Designing a minibinder for a DUF2262 domain

How does a small protein grip a surface that is part oily, part charged and part exposed backbone? Nonpolar groups favor burial, while polar groups need new partners to replace the water they lose. Our site, on a bacterial DUF2262 domain-containing protein, presents this mixture across several strands and loops.

The target sequence is: MINEIIYDELLKQYAWSYEGIQFCWDEKPTDANVDTAKLLATNYHKNIDSIVTFIHNEILDWYGDVTIDEVKTRIGMPIIEPERDAVTYCEQTFDDTHIFSFVFWDDEFKDLHYFAIDG

The starting minibinder, 67 residues long, is: SVRKYVIFFAAFYLRKKVYRGEELPDYYYLDYLDYRLFVEIKSDEVARVTVYLDGKVIRVFRVNLFR

In silico complex, binder last:
Amino acid sequence: MINEIIYDELLKQYAWSYEGIQFCWDEKPTDANVDTAKLLATNYHKNIDSIVTFIHNEILDWYGDVTIDEVKTRIGMPIIEPERDAVTYCEQTFDDTHIFSFVFWDDEFKDLHYFAIDG
Amino acid sequence: SVRKYVIFFAAFYLRKKVYRGEELPDYYYLDYLDYRLFVEIKSDEVARVTVYLDGKVIRVFRVNLFR
Repeated sequence: MINEIIYDELLKQYAWSYEGIQFCWDEKPTDANVDTAKLLATNYHKNIDSIVTFIHNEILDWYGDVTIDEVKTRIGMPIIEPERDAVTYCEQTFDDTHIFSFVFWDDEFKDLHYFAIDG
Repeated sequence: SVRKYVIFFAAFYLRKKVYRGEELPDYYYLDYLDYRLFVEIKSDEVARVTVYLDGKVIRVFRVNLFR
């Protein structure tokens, strides 16, 4: 099954689904940009437990008693913007009215910042 | 849902402009699908977005600008 880079008219972004992650770019990605996205996908999956722990710590004040396992199952598909070093969870199921996002400062997701609940 | 798409669009639109170093007016309107959005830049970090459908306010939300 072949996943192609498409232009998403709703988002005005080039989109590529890869290993359960949607990557988005403002401009059509180069081969090097795609290679970076593949590295990010590998590291996202490798380090998911630390990412989930970060998110868990950030959402406790908003949703009350939430477990790590709930975060892992309920944040949904990440959207990653390599150009802006941002991750967004548009399909999180904690509520119907917000999206979660954060910024990463390294390609292993070990240095996460600016967590936001927008909506 | 369509409502999350509006939040998502606003976030991507505003963050793109900030990332590119483009100046944002203190307030302005955007059209997206059948919605009209009134955007107010509240600080370096936060915008407030008021969503109109058929002339009625249906949602007010905020967006982090990641400045």

All structures and binding effects here are computed estimates that no experiment has tested. We compare each variant with the working design, the best so far, beginning with this sequence. Substitutions always refer to the binder.

What happens if p.Tyr19Glu puts an acid on the binder's first helix? Predicted affinity is essentially unchanged. Tyrosine rests against target Arg84 and hydrogen-bonds to the backbone of target Glu83, whereas glutamate only grazes Arg84. Other contacts shift both ways, and gains such as a hydrogen bond from binder Tyr5 to target Glu91 may offset the losses. We keep tyrosine.

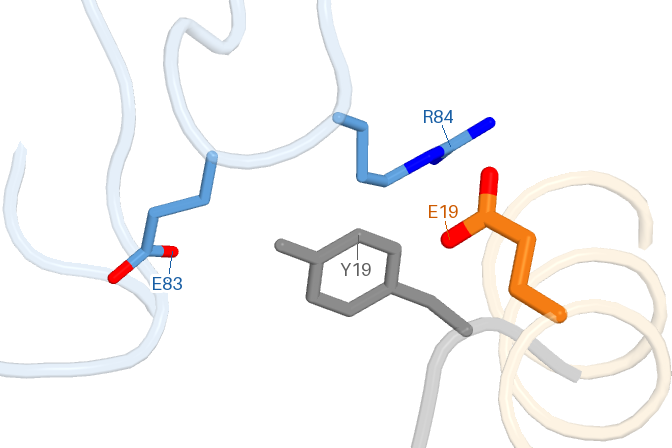
The p.Tyr19Glu site, with the old side chain in gray, the new one in orange, and target Glu83 and Arg84 in blue. In every panel, a dashed line is a polar contact in that particular model; the description keeps to bonds found in a majority of the models.

How does the fourth strand respond to p.Asn64Arg? Predicted affinity decreases. Asparagine lies against target Ala116 and hydrogen-bonds to target Asp118 through both backbone and side chain. Arginine might seem a natural partner for that acid, but the variant cannot be placed reliably on the target, so its contacts offer no explanation. Asparagine stays.

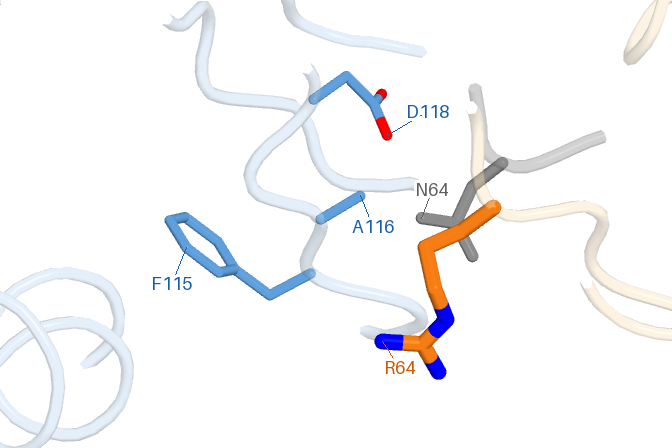
The p.Asn64Arg site with target Phe115, Ala116 and Asp118.

Does swapping isomers matter, as in p.Ile7Leu on the first helix? This substitution is predicted to be harmful, and we set it aside. Isoleucine fits against target Ile99, Asp118 and Gly119, while the leucine design has no dependable modeled arrangement. Since the side chains are equal in size, the position of the branch may be what counts.

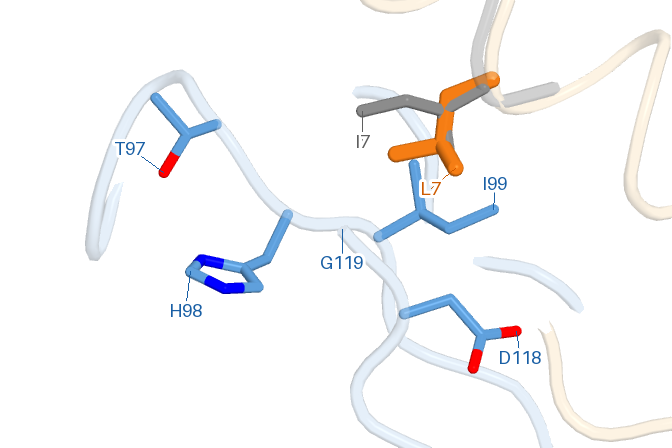
A view of p.Ile7Leu with target Ile99, Asp118 and Gly119.

What about exchanging rings on the first strand, with p.Tyr32His? Predicted affinity falls, so tyrosine remains. It both touches target Leu10 and hydrogen-bonds to that residue's backbone. The shorter histidine may be unable to do both, although its complex is too uncertain for us to check.

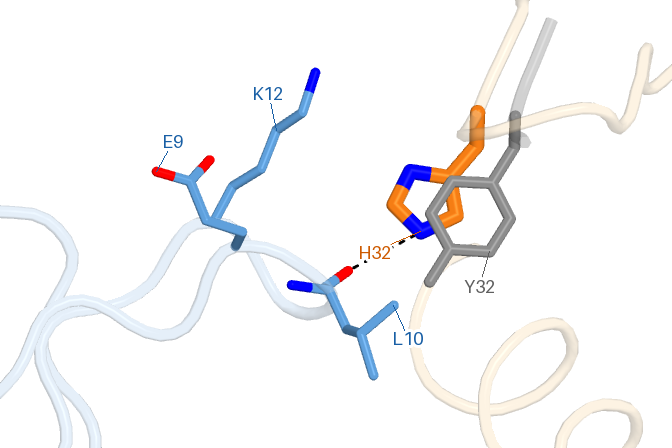
The p.Tyr32His site beside target Glu9, Leu10 and Lys12.

What would you expect from p.Val63Asn, on the fourth strand? Predicted affinity decreases sharply. Valine hardly reaches target Asp118, and the variant yields no trustworthy complex, so direct contacts do not explain the loss. Valine favors strands much more than asparagine does, and may support the binder's own fold. We retain it.

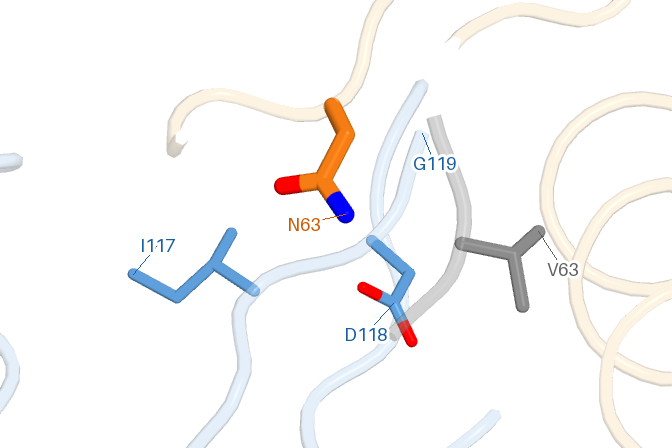
The p.Val63Asn variant laid onto the earlier design's pose, with target Ile117, Asp118 and Gly119.

What if p.Lys16Leu removes a charge from the first helix? The change is predicted to be harmless, though no improvement. Lysine only brushes target Asp26 and Arg84, and leucine finds no lasting partner. Elsewhere, binder Lys4 and Tyr5 gain contacts while binder Phe8 and Phe12 lose some, perhaps an even trade. The working design stands.

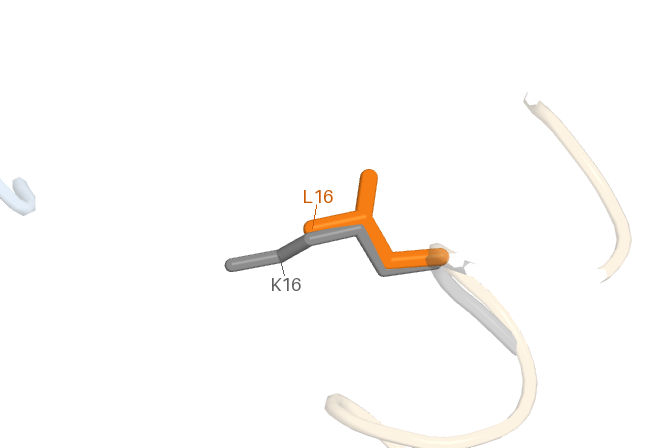
The p.Lys16Leu site, with the old binder laid onto the new pose and no target residue close enough to draw.

How does a small polar side chain fare on that helix, in p.Arg15Ser? It lowers predicted affinity and is dropped. Arginine forms a salt bridge with target Asp118 and a hydrogen bond with target Ser101. The variant's placement is uncertain, but serine is uncharged and probably too short to replace those interactions.

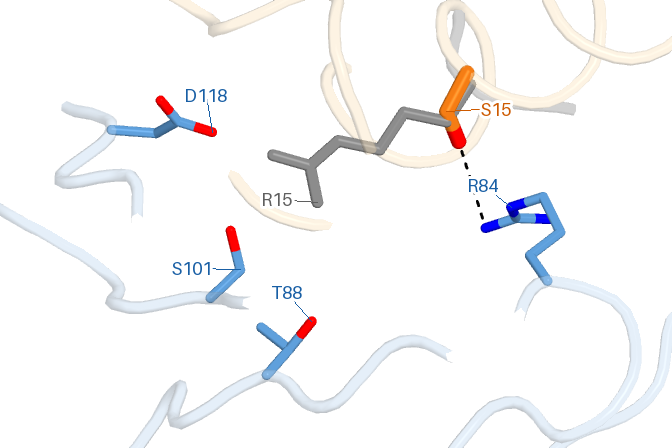
A view of p.Arg15Ser with target Arg84, Thr88, Ser101 and Asp118.

Back at binder position 7, what does p.Ile7Val do? Predicted affinity holds steady. Valine meets target Ile99, Asp118 and Gly119, just as isoleucine does. Both branch at the beta carbon, unlike leucine, which suggests that shape near the backbone matters more here than an extra carbon. With nothing gained, we keep isoleucine.

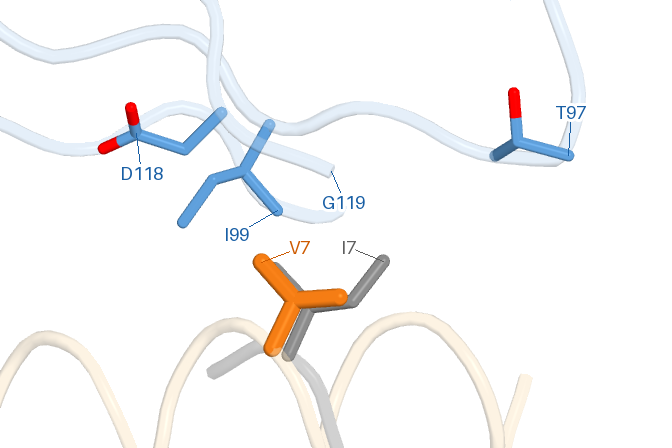
The p.Ile7Val site with target Thr97, Ile99, Asp118 and Gly119.

Suppose p.Phe12Arg trades a ring for a charge on the first helix: what follows? Predicted affinity increases greatly. Phenylalanine leans on target Gln13 and Glu81. Arginine preserves those contacts and adds hydrogen bonds to Gln13 and the backbone of target Leu11. It also lies against the like-charged target Arg84, and binder Arg20 loses its salt bridge with target Asp26, but the new hydrogen bonds plausibly outweigh these costs. This becomes the working design.

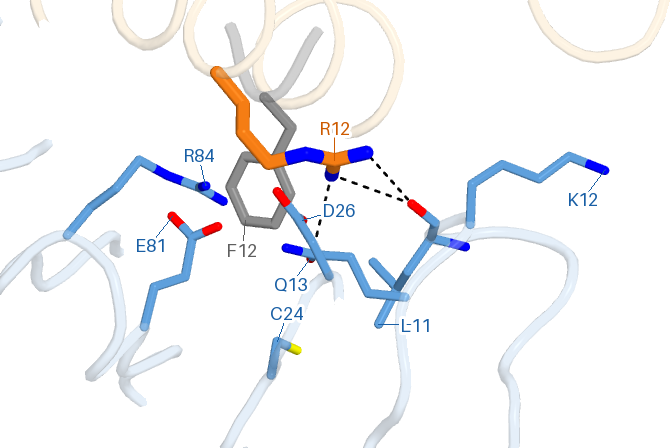
A view of p.Phe12Arg with target Leu11, Gln13, Asp26, Glu81 and Arg84.

What does p.Arg62His do to the fourth strand's grip? It is predicted to be neutral. Either residue makes a backbone-to-backbone hydrogen bond with target Gly119, which probably explains why the side chain matters little. The substitution is not carried forward.

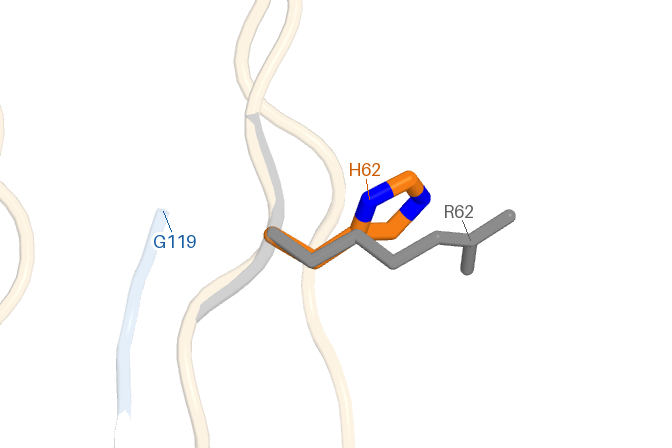
The p.Arg62His site beside target Gly119.

What comes of p.Phe8Lys, another ring-for-charge exchange on the helix? Predicted affinity stays about level. Phenylalanine nestles among target Leu11, Ile79, Glu81, Thr88 and Cys90. Lysine still lies against Ile79, Thr88 and Cys90, while forming a salt bridge with Glu81 and a hydrogen bond with target Gln13. These polar bonds may just repay the lost ring and the cost of partly burying a charge. Phenylalanine stays.

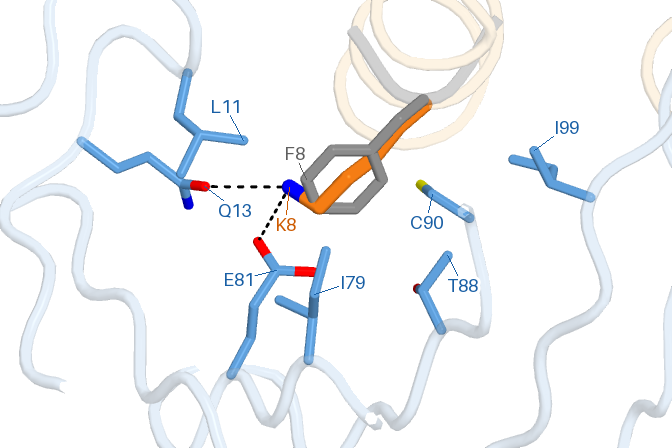
The p.Phe8Lys site among target Gln13, Ile79, Glu81, Thr88 and Cys90.

And a larger ring in the same place, p.Phe8Trp? This is predicted to be harmless, with no clear benefit. Tryptophan keeps phenylalanine's partners, reaches target Cys24 and Ile99, and hydrogen-bonds to target Thr88. The pocket seems to accept varied side chains with substantial nonpolar surface, without rewarding extra contacts. We leave the working design alone.

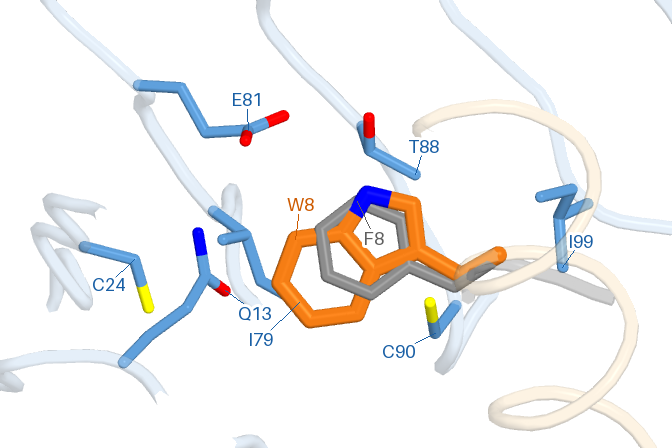
A view of p.Phe8Trp with target Cys24, Ile79, Thr88, Cys90 and Ile99.

How does an aromatic residue fare on the fourth strand, in p.Asn64Tyr? There is little change in predicted affinity, and we do not adopt it. Tyrosine gives up the contact with target Ala116 and the side-chain hydrogen bond to target Asp118. Its backbone still bonds to Asp118, which may suffice in this design.

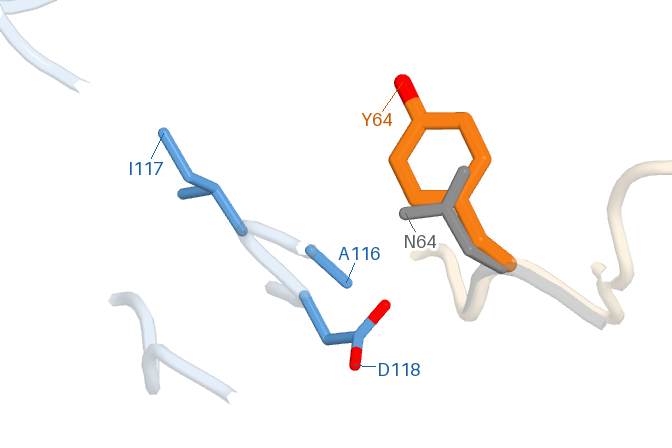
The p.Asn64Tyr site with target Ala116, Ile117 and Asp118.

What if p.Phe61Thr takes a ring off that strand? Predicted affinity decreases, so phenylalanine is retained. Both residues touch target Gly119, and the contacts alone do not explain the difference. A broad ring may cover the glycine more fully, or brace the binder better, than small, polar threonine.

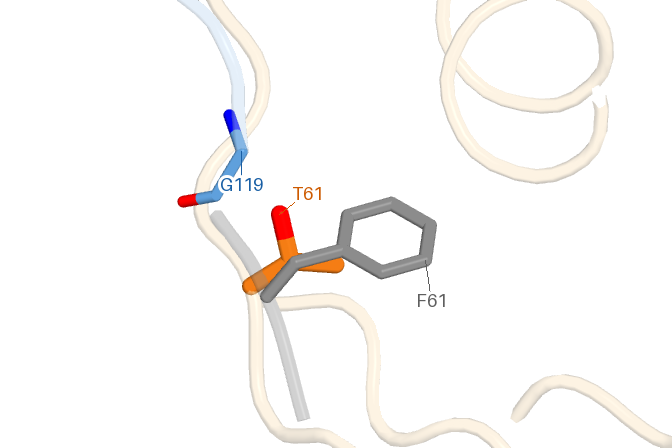
A view of p.Phe61Thr beside target Gly119.

Near the start of the first helix, what is the effect of p.Val2Glu? It is predicted to be helpful and joins the working design. Valine has no persistent target contact, glutamate merely skims target Leu10, and binder Leu33 loosens from that same leucine. None of this accounts for the gain. One possibility is a steadier helix, since acidic residues suit a helix's amino-terminal end.

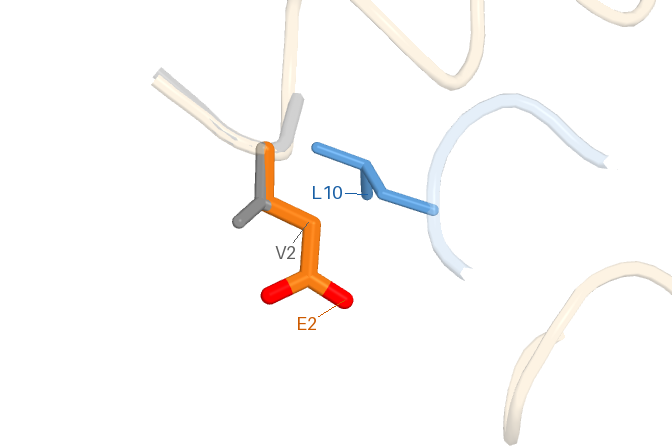
The p.Val2Glu site with target Leu10.

With binder Glu2 and Arg12 in place, what does p.Tyr19Glu do? Predicted affinity increases, and we carry the substitution forward. Tyrosine now has no stable target partner, whereas glutamate forms a salt bridge with target Arg84. The close like-charge approaches of binder Arg12 and Lys16 to Arg84 also disappear. The positive charge introduced at binder position 12 may explain why a previously neutral substitution now pays.

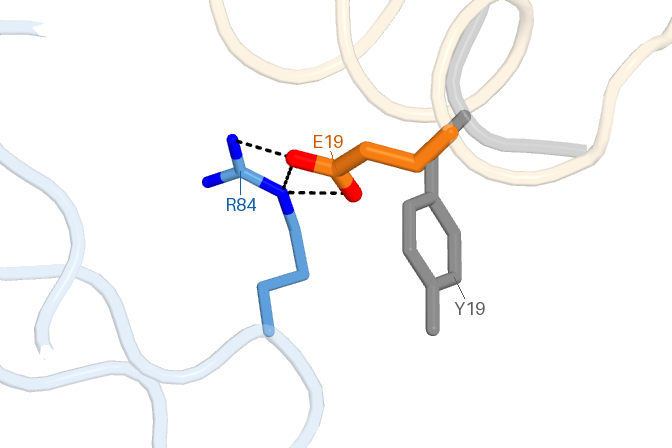
A view of p.Tyr19Glu with target Arg84.

What happens when p.Arg12Leu puts an aliphatic side chain on the helix? It is predicted to be very harmful, and arginine stays. Leucine still touches target Gln13, but loses the hydrogen bonds to Gln13 and the target Leu11 backbone, along with the contact to target Glu81. Since phenylalanine also ranks far below arginine, this position appears to need a long hydrogen-bond donor.

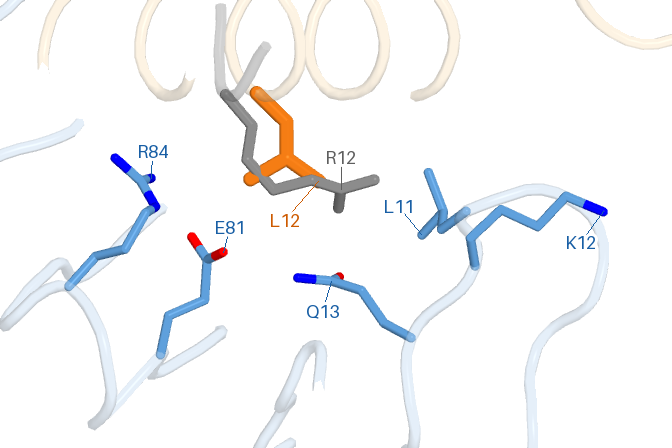
The p.Arg12Leu site with target Leu11, Gln13, Glu81 and Arg84.

How does p.Asn64Arg fare in the present working design? Predicted affinity is about the same, so we keep asparagine. Arginine loses asparagine's contact with target Ala116, its bond to the target Ile117 backbone and its side-chain bond to target Asp118. However, it retains its own backbone bond to Asp118 and hydrogen-bonds to the backbone of target Phe115. Perhaps a better-anchored helix now lets the binder tolerate a change that was unfavorable earlier.

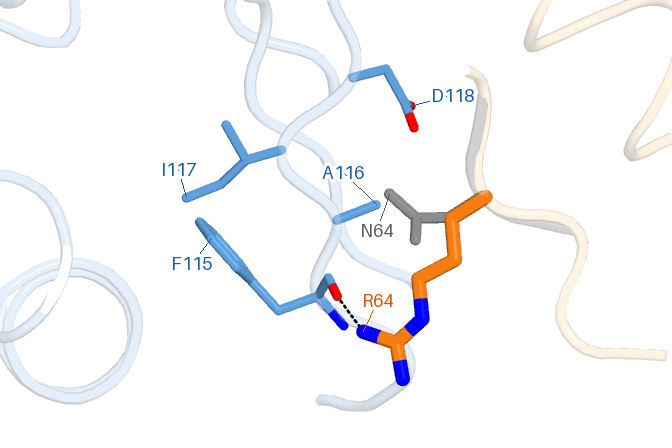
A view of p.Asn64Arg with target Phe115, Ala116, Ile117 and Asp118.

What does added bulk in a binder loop bring, with p.Leu33Trp? The predicted effect is neutral, and leucine remains. Leucine scarcely reaches target Glu9 and Leu10, while tryptophan settles against Leu10 and hydrogen-bonds to its backbone. Meanwhile, binder Lys4 and Arg59 lose their bonds to the backbones of target His98 and Thr97, respectively, possibly canceling the gain.

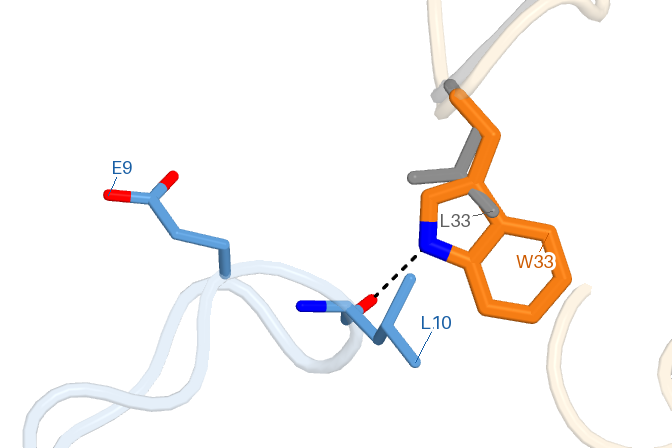
The p.Leu33Trp site beside target Glu9 and Leu10.

The best design of the series carries p.Val2Glu/p.Phe12Arg/p.Tyr19Glu. Its interface is modeled with confidence, and its predicted affinity is far above that of the starting design.

Its sequence is: SERKYVIFFAARYLRKKVERGEELPDYYYLDYLDYRLFVEIKSDEVARVTVYLDGKVIRVFRVNLFR

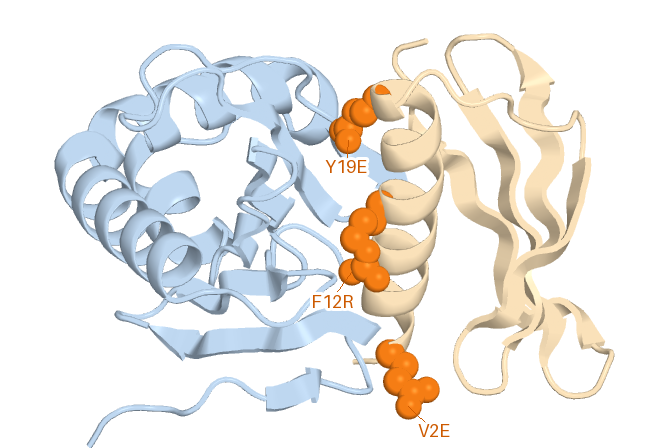
The whole final complex, with the target in pale blue, the binder in pale orange and the side chains of p.Val2Glu/p.Phe12Arg/p.Tyr19Glu as orange spheres.

What, then, does this target want? The predictions favor a helix that combines nonpolar packing with long polar side chains. Binder position 7 suits a beta-branched residue against target Ile99, while position 8 accepts phenylalanine, tryptophan or lysine against target Ile79, Thr88 and Cys90. Arginine is favored at binder position 12, for target Leu11 and Gln13, and at position 15, for target Ser101 and Asp118. In that setting, glutamate is favored at binder position 19, opposite target Arg84, and for less certain reasons at position 2. Binder Lys4, Tyr5 and Phe66 also contact the target, though no variant probes them.

On the binder's strands, the predictions favor Tyr32 against target Leu10, Phe61 against target Gly119, and Val63 despite its minimal contact. Binder positions 62 and 64 supply backbone hydrogen bonds to target Gly119 and Asp118 and allow some side-chain variation, with asparagine the safest choice at 64. The choices to avoid in the binder are, above all, a purely nonpolar residue at 12 or asparagine at 63, followed by leucine at 7, serine at 15, histidine at 32 and threonine at 61.